Walk-through of a computed minibinder series against a cyclophilin-like fold protein

The target is a cyclophilin-like fold protein from Agathobaculum, and the binder is a minibinder of 80 residues.

Target sequence: MLSKLMLTLLVCMGMTGCETPPATTDTATVPSVSDPSDVQPPEETAEGESTSDQTIVLEVNGTEIPVQWEENRAVEDLKALLADGALTIQMTAYGGFEQVGALPQTLTSDNTQITTEPGDIVLYNGNSIVLFYGSNTWSYTKLGHMTDFDEALTELLSADTVTVTLSLTE

Starting binder sequence: DDELFYKRLAKLIAAAEKYIETKSEEAREELIKEAKEFLEAGKDSKNKSKFKREAKNLKDQLKFDGMEDLKELFKLFDKV

The predicted pose of the binder on its target:
Amino acid sequence: MLSKLMLTLLVCMGMTGCETPPATTDTATVPSVSDPSDVQPPEETAEGESTSDQTIVLEVNGTEIPVQWEENRAVEDLKALLADGALTIQMTAYGGFEQVGALPQTLTSDNTQITTEPGDIVLYNGNSIVLFYGSNTWSYTKLGHMTDFDEALTELLSADTVTVTLSLTE
Amino acid sequence: DDELFYKRLAKLIAAAEKYIETKSEEAREELIKEAKEFLEAGKDSKNKSKFKREAKNLKDQLKFDGMEDLKELFKLFDKV
């Protein structure tokens, strides 16, 4: 089944390789673009360096929570995801120890078996962000830790759902 | 003692992850075997509540990952 879908892609490619074009042939296969001039130097939009100096801000139900973020590829990928604007995630409590929410993209992960502590923030399966108010032992990639974790934050995060906003700031 | 308990937990978690990854009957049987050994190692522990919590946590994690068909394993943990 799966292989069949891949073969279909190949067939489409082979067919177009040698057609006799009616009129459009002289067209521009070439494109012309052979040299769109220069790629639009503007690709200098690679100012990613400015985003790397920024910090990720975490808000839970509108309350900003202080976080110490890790320095790893997953956090860099998260910053890149936020470069286009804030991300709002609806989180759901699971297990009595965590809030889990889906990310819109899969981030690079480096999973290891961890026993989490209240306040830990991790990436699960590359595609879920998890905020802990308890402990679990599982394979995660650490993203950061909420530094002033206390009973009030435990109560906030133990609700059935919370709304999380992630954004970049200077 | 606590070291042996945590060592058993690490093995149990590894077996669970291997089952999620392969979904083979062999991995399922190994997971159930490790679960039984985990529960046995916890019986003499002063940390009965921690042992119960870890069994519940693993059950919840497996359900989150869509492994709700592990009935035999869940029965073992429900006895705790």
């Amino acid at each position: 089944m799966l292989s069949k879908l891949m073969l279909t892609l190949l067939v489409c490619m082979g067919m177009t390789g040698c057609e006799t074009p009616p009129a459009t042939t002289d067209t521009a296969t070439v494109p012309s673009v052979s040299d769109p001039s220069d790629v639009q130097p503007p690709e200098e939009t690679a100012e990613g360096e400015s985003t790397s100096d920024q910090t990720i801000v975490l808000e839970v139900n509108g309350t900003e929570i202080p976080v110490q973020w890790e320095e790893n590829r997953a956090v860099e990928d998260l910053k890149a995801l936020l470069a286009d604007g804030a991300l709002t995630i609806q989180m759901t409590a699971y297990g009595g120890f965590e809030q889990v929410g889906a990310l819109p993209q899969t981030l690079t992960s480096d999973n290891t078996q961890i026993t989490t502590e209240p306040g830990d923030i991790v990436l699960y399966n590359g595609n879920s962000i998890v905020l802990f108010y308890g402990s679990n032992t599982w394979s995660y990639t650490k993203l950061g830790h909420m530094t002033d974790f206390d009973e009030a934050l435990t109560e906030l995060l133990s609700a059935d759902t919370v709304t999380v906003t992630l954004s970049l700031t200077e | 003692d606590d070291e042996l308990f945590y060592k058993r937990l690490a093995k149990l978690i590894a077996a669970a992850e291997k089952y999620i990854e392969t979904k083979s009957e062999e991995a399922r049987e190994e997971l159930i075997k490790e679960a039984k050994e985990f529960l046995e190692a916890g019986k003499d522990s002063k940390n009965k509540s921690k042992f119960k919590r870890e069994a519940k946590n693993l059950k919840d994690q497996l359900k989150f990952d869509g492994m709700e068909d592990l009935k035999e394993l869940f029965k073992l943990f429900d006895k705790v």

Every structure described here, and every verdict on a change, comes from a prediction model; none of it has been tested by experiment.

Design 1. The change is alanine 10 to serine, in the binder's helix 1. It is predicted to be beneficial, by a plain margin, and becomes the new parent. Ala10 makes only slight contact with the target's Gln113, a strand residue. Ser10 forms a hydrogen bond with it. The likely reason is polarity: serine's hydroxyl can pair with the glutamine, whereas alanine's methyl group cannot.

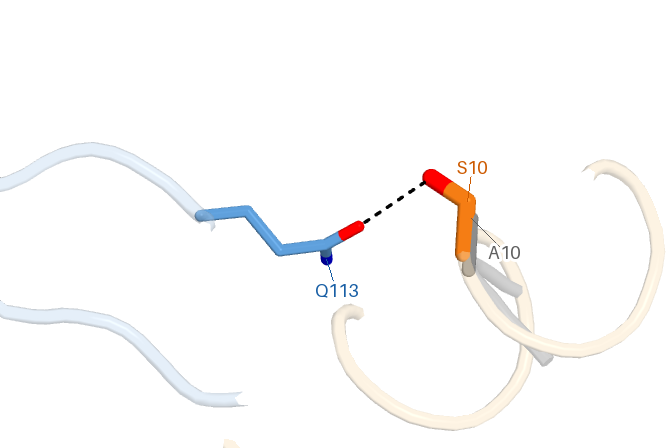
Alanine 10 to serine on the binder, with the target's Gln113; the old side chain is gray, the new one orange and the target blue. Throughout, dashed lines are the polar contacts of just the one model drawn; the discussion ignores those that don't recur across predictions.

Design 2. Three changes come together: serine 10 back to alanine, aspartate 60 to glutamate and glutamine 61 to histidine. The predicted effect is strongly negative, so the parent stays. In the parent, Ser10 hydrogen-bonds to the target's Gln113, Asp60 lies against Tyr94 and bonds to it through its backbone, and Gln61 bonds to Asn136 while resting on Trp138. The model cannot place the triple variant reliably. Since design 1 already shows that Ala10 alone costs less than this, the helix 3 changes probably add to the damage, but their shares cannot be separated.

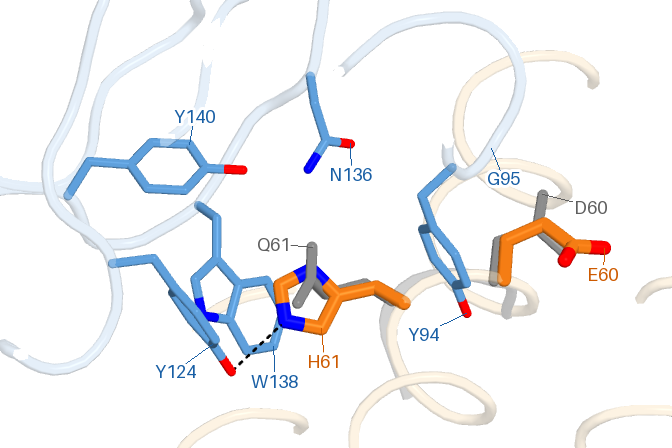
Glutamine 61 to histidine and aspartate 60 to glutamate, near the target's Tyr94, Asn136 and Trp138.

Design 3. Here the change is leucine 58 to valine, in helix 3. It is predicted to weaken binding severely, and the parent is kept. Both side chains sit against the target's Trp138, but the modelled binder shifts. Binder residues Glu17 and Ile20 lose their contacts with Trp138, and Glu17 loses its hydrogen bond to the backbone of Ser139. A new bond from Gln61 to the target's Tyr124 does not compensate. Valine is smaller than leucine, so it probably fills the space beside the tryptophan less well.

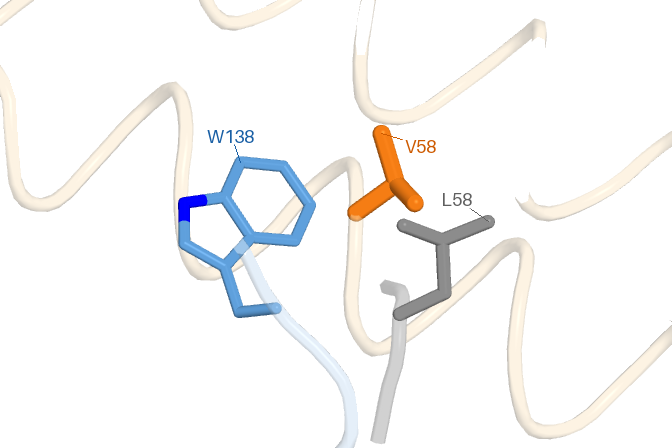
Leucine 58 to valine, facing the target's Trp138.

Design 4. Lysine 63 in helix 3 changes to glutamine. This is predicted to be very harmful, and the parent remains in place. Lys63 only grazes the target's Tyr94, and the complex with Gln63 is not modelled with confidence. The change removes a positive charge, yet so slight a contact does not explain so large an effect.

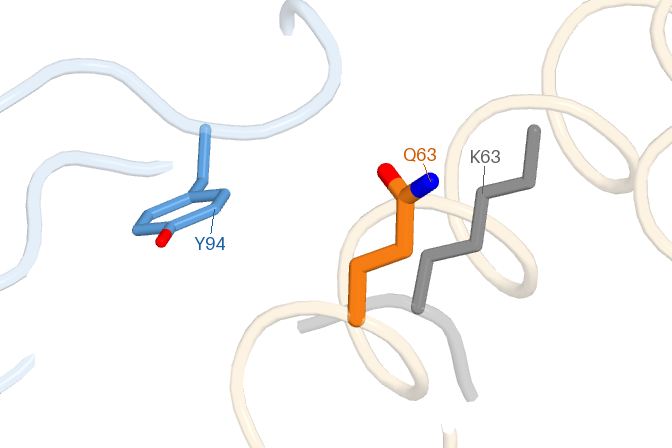
Lysine 63 to glutamine, beside the target's Tyr94.

Design 5. Leucine 9 to tyrosine, lysine 63 to tyrosine and phenylalanine 64 to valine are made together. The combination is predicted to be highly deleterious, so it is not carried forward. In the parent, Leu9 rests on the target's Thr137, and Phe64 touches Tyr94, Val100 and Tyr124. No reliable arrangement is predicted for the variant. Replacing Phe64 with the smaller, non-aromatic valine may remove much of that contact, but three simultaneous changes leave the blame unassigned.

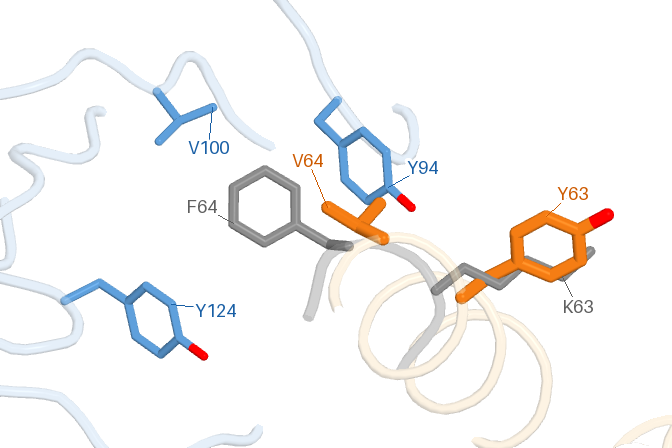
Phenylalanine 64 to valine and lysine 63 to tyrosine, laid onto the earlier design's pose near the target's Tyr94, Val100 and Tyr124.

Design 6. Phenylalanine 64 changes to arginine, on its own this time. Binding is predicted to weaken greatly, and the parent does not move. Phe64 lies against the target's Tyr94, Val100 and Tyr124, and its backbone bonds to Tyr94. With Arg64 the model loses confidence in how the two proteins fit together. A plausible reason is that a charged, non-aromatic side chain is a poor substitute for phenylalanine in this largely aromatic and aliphatic setting.

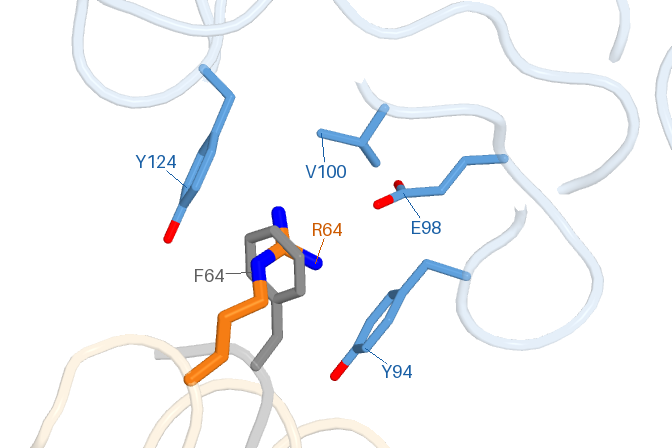
Phenylalanine 64 to arginine, with the target's Tyr94, Glu98, Val100 and Tyr124.

Design 7. The change is glutamine 61 to asparagine. It is predicted to be strongly deleterious, and the parent holds. Gln61 bonds to the target's Asn136, a loop residue, and rests on Trp138. The variant has no dependable modelled pose in which to look for either contact. Asparagine has the same amide group on a side chain one carbon shorter, so the chemistry is conserved and the contacts do not settle why the drop is so large.

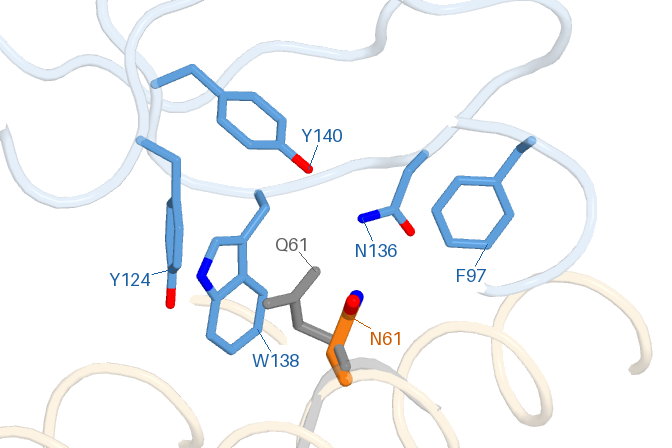
Glutamine 61 to asparagine, laid onto the earlier design's pose near the target's Asn136 and Trp138.

Design 8. Aspartate 60 changes to alanine. This is predicted to be helpful, by a plain margin, and the variant becomes the parent. Residue 60 still touches the target's Tyr94 and still bonds to it through its backbone, which does not depend on the side chain. One contact disappears: the binder's Lys56 no longer bonds to the backbone of Gly95. The gain may come from removing a negative charge that had no polar partner on the target beside an aromatic ring.

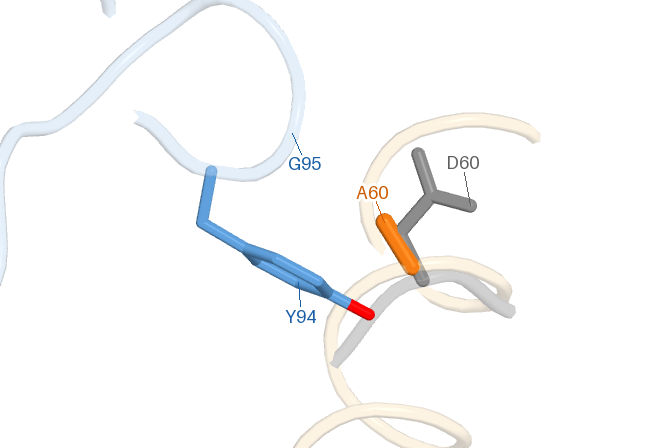
Aspartate 60 to alanine, with the target's Tyr94 and Gly95.

Design 9. Phenylalanine 64 to arginine is tried again, now on the parent with Ala60. The predicted effect is again strongly negative, and the parent is retained. This time the complex is modelled clearly enough to compare. Arg64 keeps the backbone bond to the target's Tyr94, still touches Tyr94, Val100 and Tyr124, and gains a salt bridge with Glu98. The added charge pairing apparently does not repay the loss of phenylalanine's aromatic, nonpolar surface.

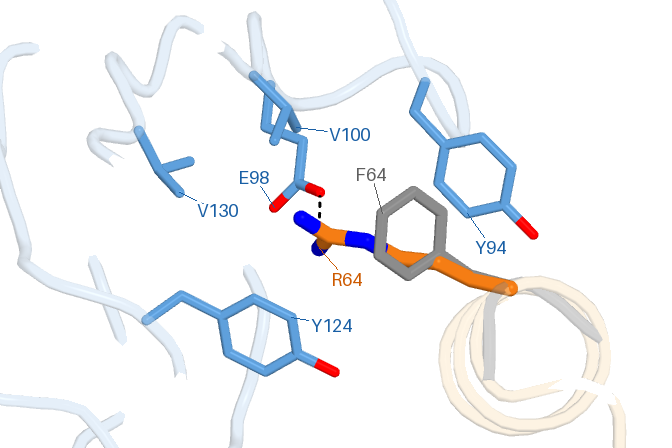
Phenylalanine 64 to arginine, with the old binder laid onto the new pose near the target's Tyr94, Glu98, Val100 and Tyr124.

Design 10. Leucine 9 to isoleucine, asparagine 57 to threonine and phenylalanine 64 to serine are combined. Together they are predicted to be very harmful, and the parent is unchanged. In the parent, Leu9 rests on the target's Thr137. Asn57 touches Phe97, and its side chain bonds to the backbone of Ser135. Phe64 covers Tyr94, Val100 and Tyr124. The variant's pose is unreliable. Small, polar serine would leave much of the Phe64 contact unfilled, a likely contributor, though the other two changes cannot be cleared.

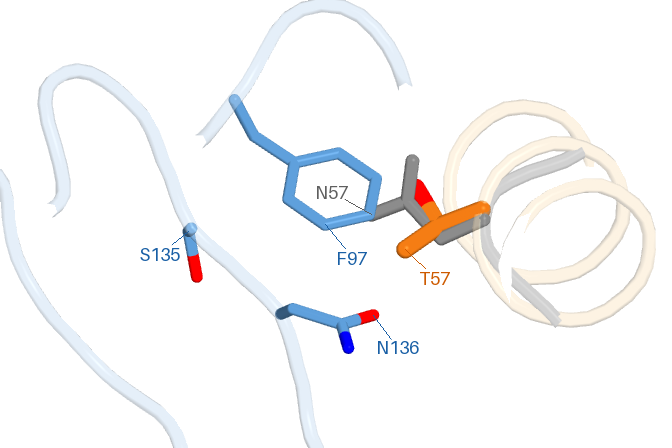
Asparagine 57 to threonine, laid onto the earlier design's pose near the target's Phe97, Ser135 and Asn136.

Design 11. Isoleucine 13 changes to valine in helix 1, and leucine 70 to aspartate in a loop. The pair is predicted to be beneficial, by a plain margin, and is carried forward as the parent. Val13 keeps all of Ile13's contacts, with the target's Gln113, Thr137 and Trp138. Residue 70 has no lasting contact with the target before or after. The contacts therefore do not explain the gain, nor show which change produces it.

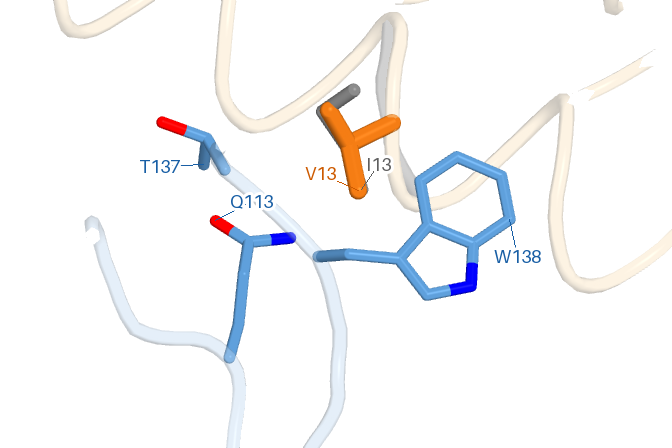
Isoleucine 13 to valine, with the target's Gln113, Thr137 and Trp138.

Design 12. Alanine 16 to serine and leucine 58 to phenylalanine are introduced together. The predicted effect is heavily negative, so the parent stands. Both original residues rest on the target's Trp138, one from each helix. The new complex is not confidently placed. Phenylalanine is bulkier than leucine and may not fit the space beside the tryptophan, but serine 16 could also be involved.

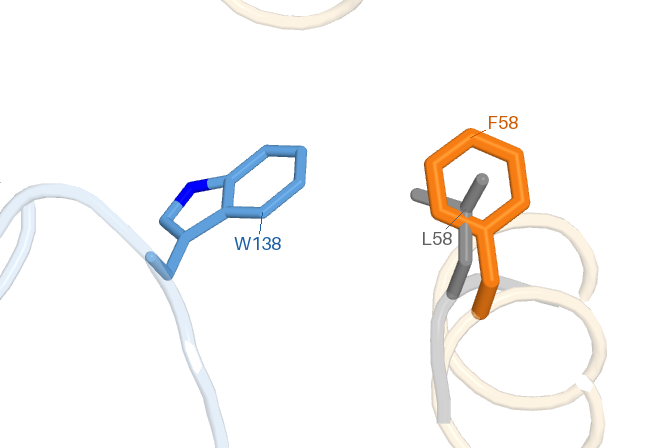
Leucine 58 to phenylalanine, laid onto the earlier design's pose near the target's Trp138.

Design 13. Phenylalanine 64 to arginine returns once more, on the parent with Val13 and Asp70. It is predicted to be harmful, though less severely than before, and is not adopted. Arg64 still touches the target's Tyr94, Val100 and Tyr124 and forms a salt bridge with Glu98. The backbone bonds to Tyr94 from residues 64 and 60 are both lost. As before, the new charge pairing seems insufficient to replace what phenylalanine provides.

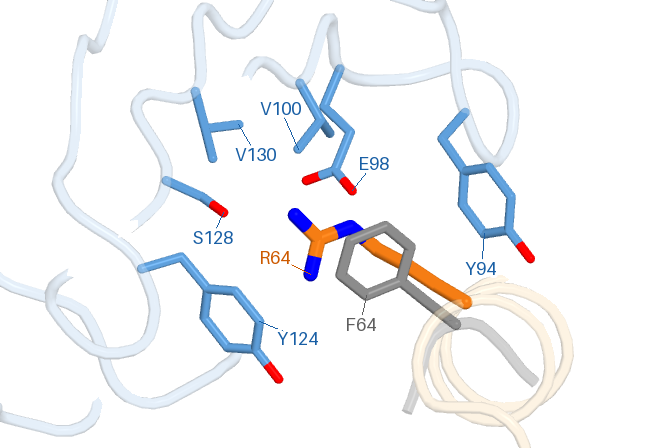
Phenylalanine 64 to arginine, with the target's Tyr94, Glu98, Val100 and Tyr124.

Design 14. Three changes are made: serine 10 to tyrosine, glutamate 17 to tyrosine and asparagine 57 to valine. They are predicted to weaken binding drastically, and the parent persists. Ser10 bonds to the target's Gln113. Glu17 touches Trp138 and bonds to Ser139, while Asn57 bonds to the backbone of Ser135. The variant cannot be placed with confidence. Valine's side chain cannot form a hydrogen bond, and the two tyrosines are much larger than the residues they replace; any of these could contribute.

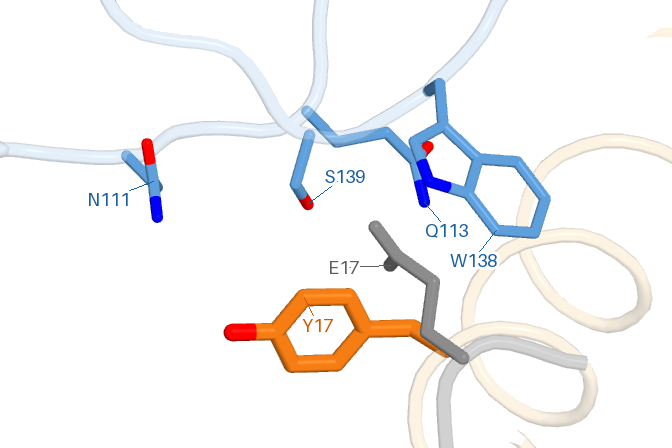
Glutamate 17 to tyrosine, laid onto the earlier design's pose near the target's Gln113, Trp138 and Ser139.

Design 15. Leucine 9 to methionine, serine 10 to valine and valine 13 to histidine are tested as a set. The set is predicted to be strongly deleterious, leaving the parent as it was. These helix 1 residues face the target's Thr137, Gln113 and Trp138, and the model finds no trustworthy pose once they change. Val10 cannot supply the side-chain hydrogen bond that Ser10 makes to Gln113, which may be part of the cost; the individual effects remain unknown.

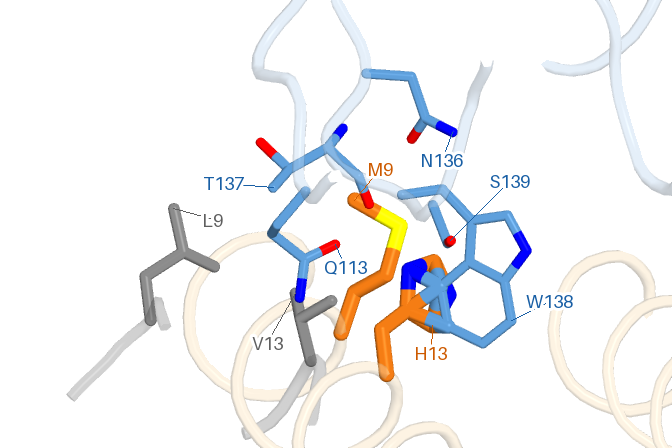
Valine 13 to histidine and leucine 9 to methionine, with the target's Gln113, Thr137 and Trp138.

Design 16. Aspartate 2 to glutamate, lysine 18 to glutamate and glutamine 61 to asparagine are combined. The predicted effect is positive, by a plain margin, and this design replaces the parent. Asn61 keeps both of Gln61's contacts, the hydrogen bond to the target's Asn136 and the packing against Trp138. Residues 2 and 18 have no steady contact with the target. Asparagine 61 alone did badly in design 7, on an earlier parent, so its effect seems to depend on the surrounding sequence. The contacts do not show where the gain arises.

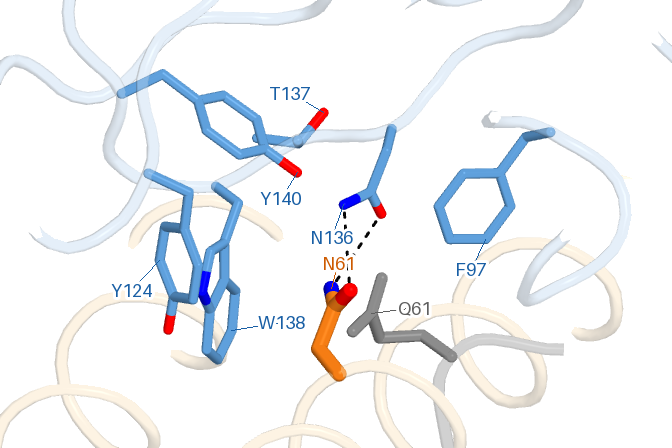
Glutamine 61 to asparagine, with the target's Asn136 and Trp138.

Design 16 is the best overall, and is predicted to be far better than the starting binder. It carries serine 10, alanine 60, valine 13, aspartate 70, glutamate 2, glutamate 18 and asparagine 61.

Final binder sequence: DEELFYKRLSKLVAAAEEYIETKSEEAREELIKEAKEFLEAGKDSKNKSKFKREAKNLKANLKFDGMEDDKELFKLFDKV

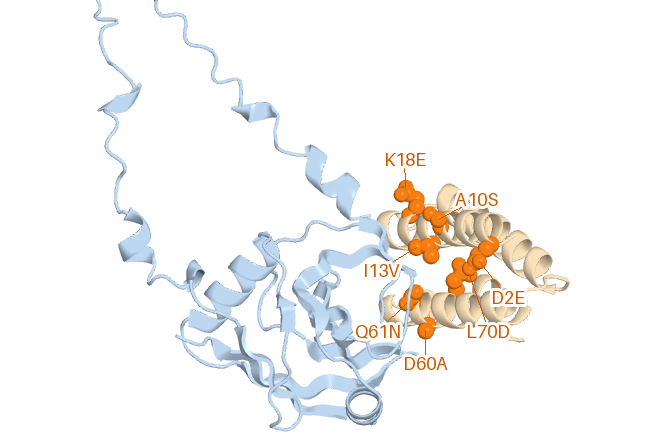
The whole final complex, target pale blue and binder pale orange, with the side chains that differ from the start shown as orange spheres.

What the predictions favor for this target is a two-helix grip centered on Trp138. From helix 1, Val13, Ala16, Glu17 and Ile20 gather around that tryptophan; from helix 3, Leu58 and Asn61 do. Leucine is the safest choice at 58, since valine alone fared badly and phenylalanine failed alongside another change. Valine or isoleucine can serve at 13.

Around this center, polar side chains need partners. Serine at 10 pairs with the target's Gln113 and beats alanine. Glu17 bonds to Ser139, Asn57 to the backbone of Ser135, and Asp65 to Tyr124. Keeping them is sensible, although 17 and 57 were changed only in groups and 65 never was. At 61 an amide reaches Asn136, but whether asparagine suits depends on the rest of the sequence.

At the other end, position 64 calls for phenylalanine against Tyr94, Val100 and Tyr124. Arginine there is predicted to be harmful on three different parents, even when it pairs with Glu98. Alanine is favored over aspartate at 60, beside Tyr94. Lysine 63 is best left alone, for reasons the contacts do not reveal.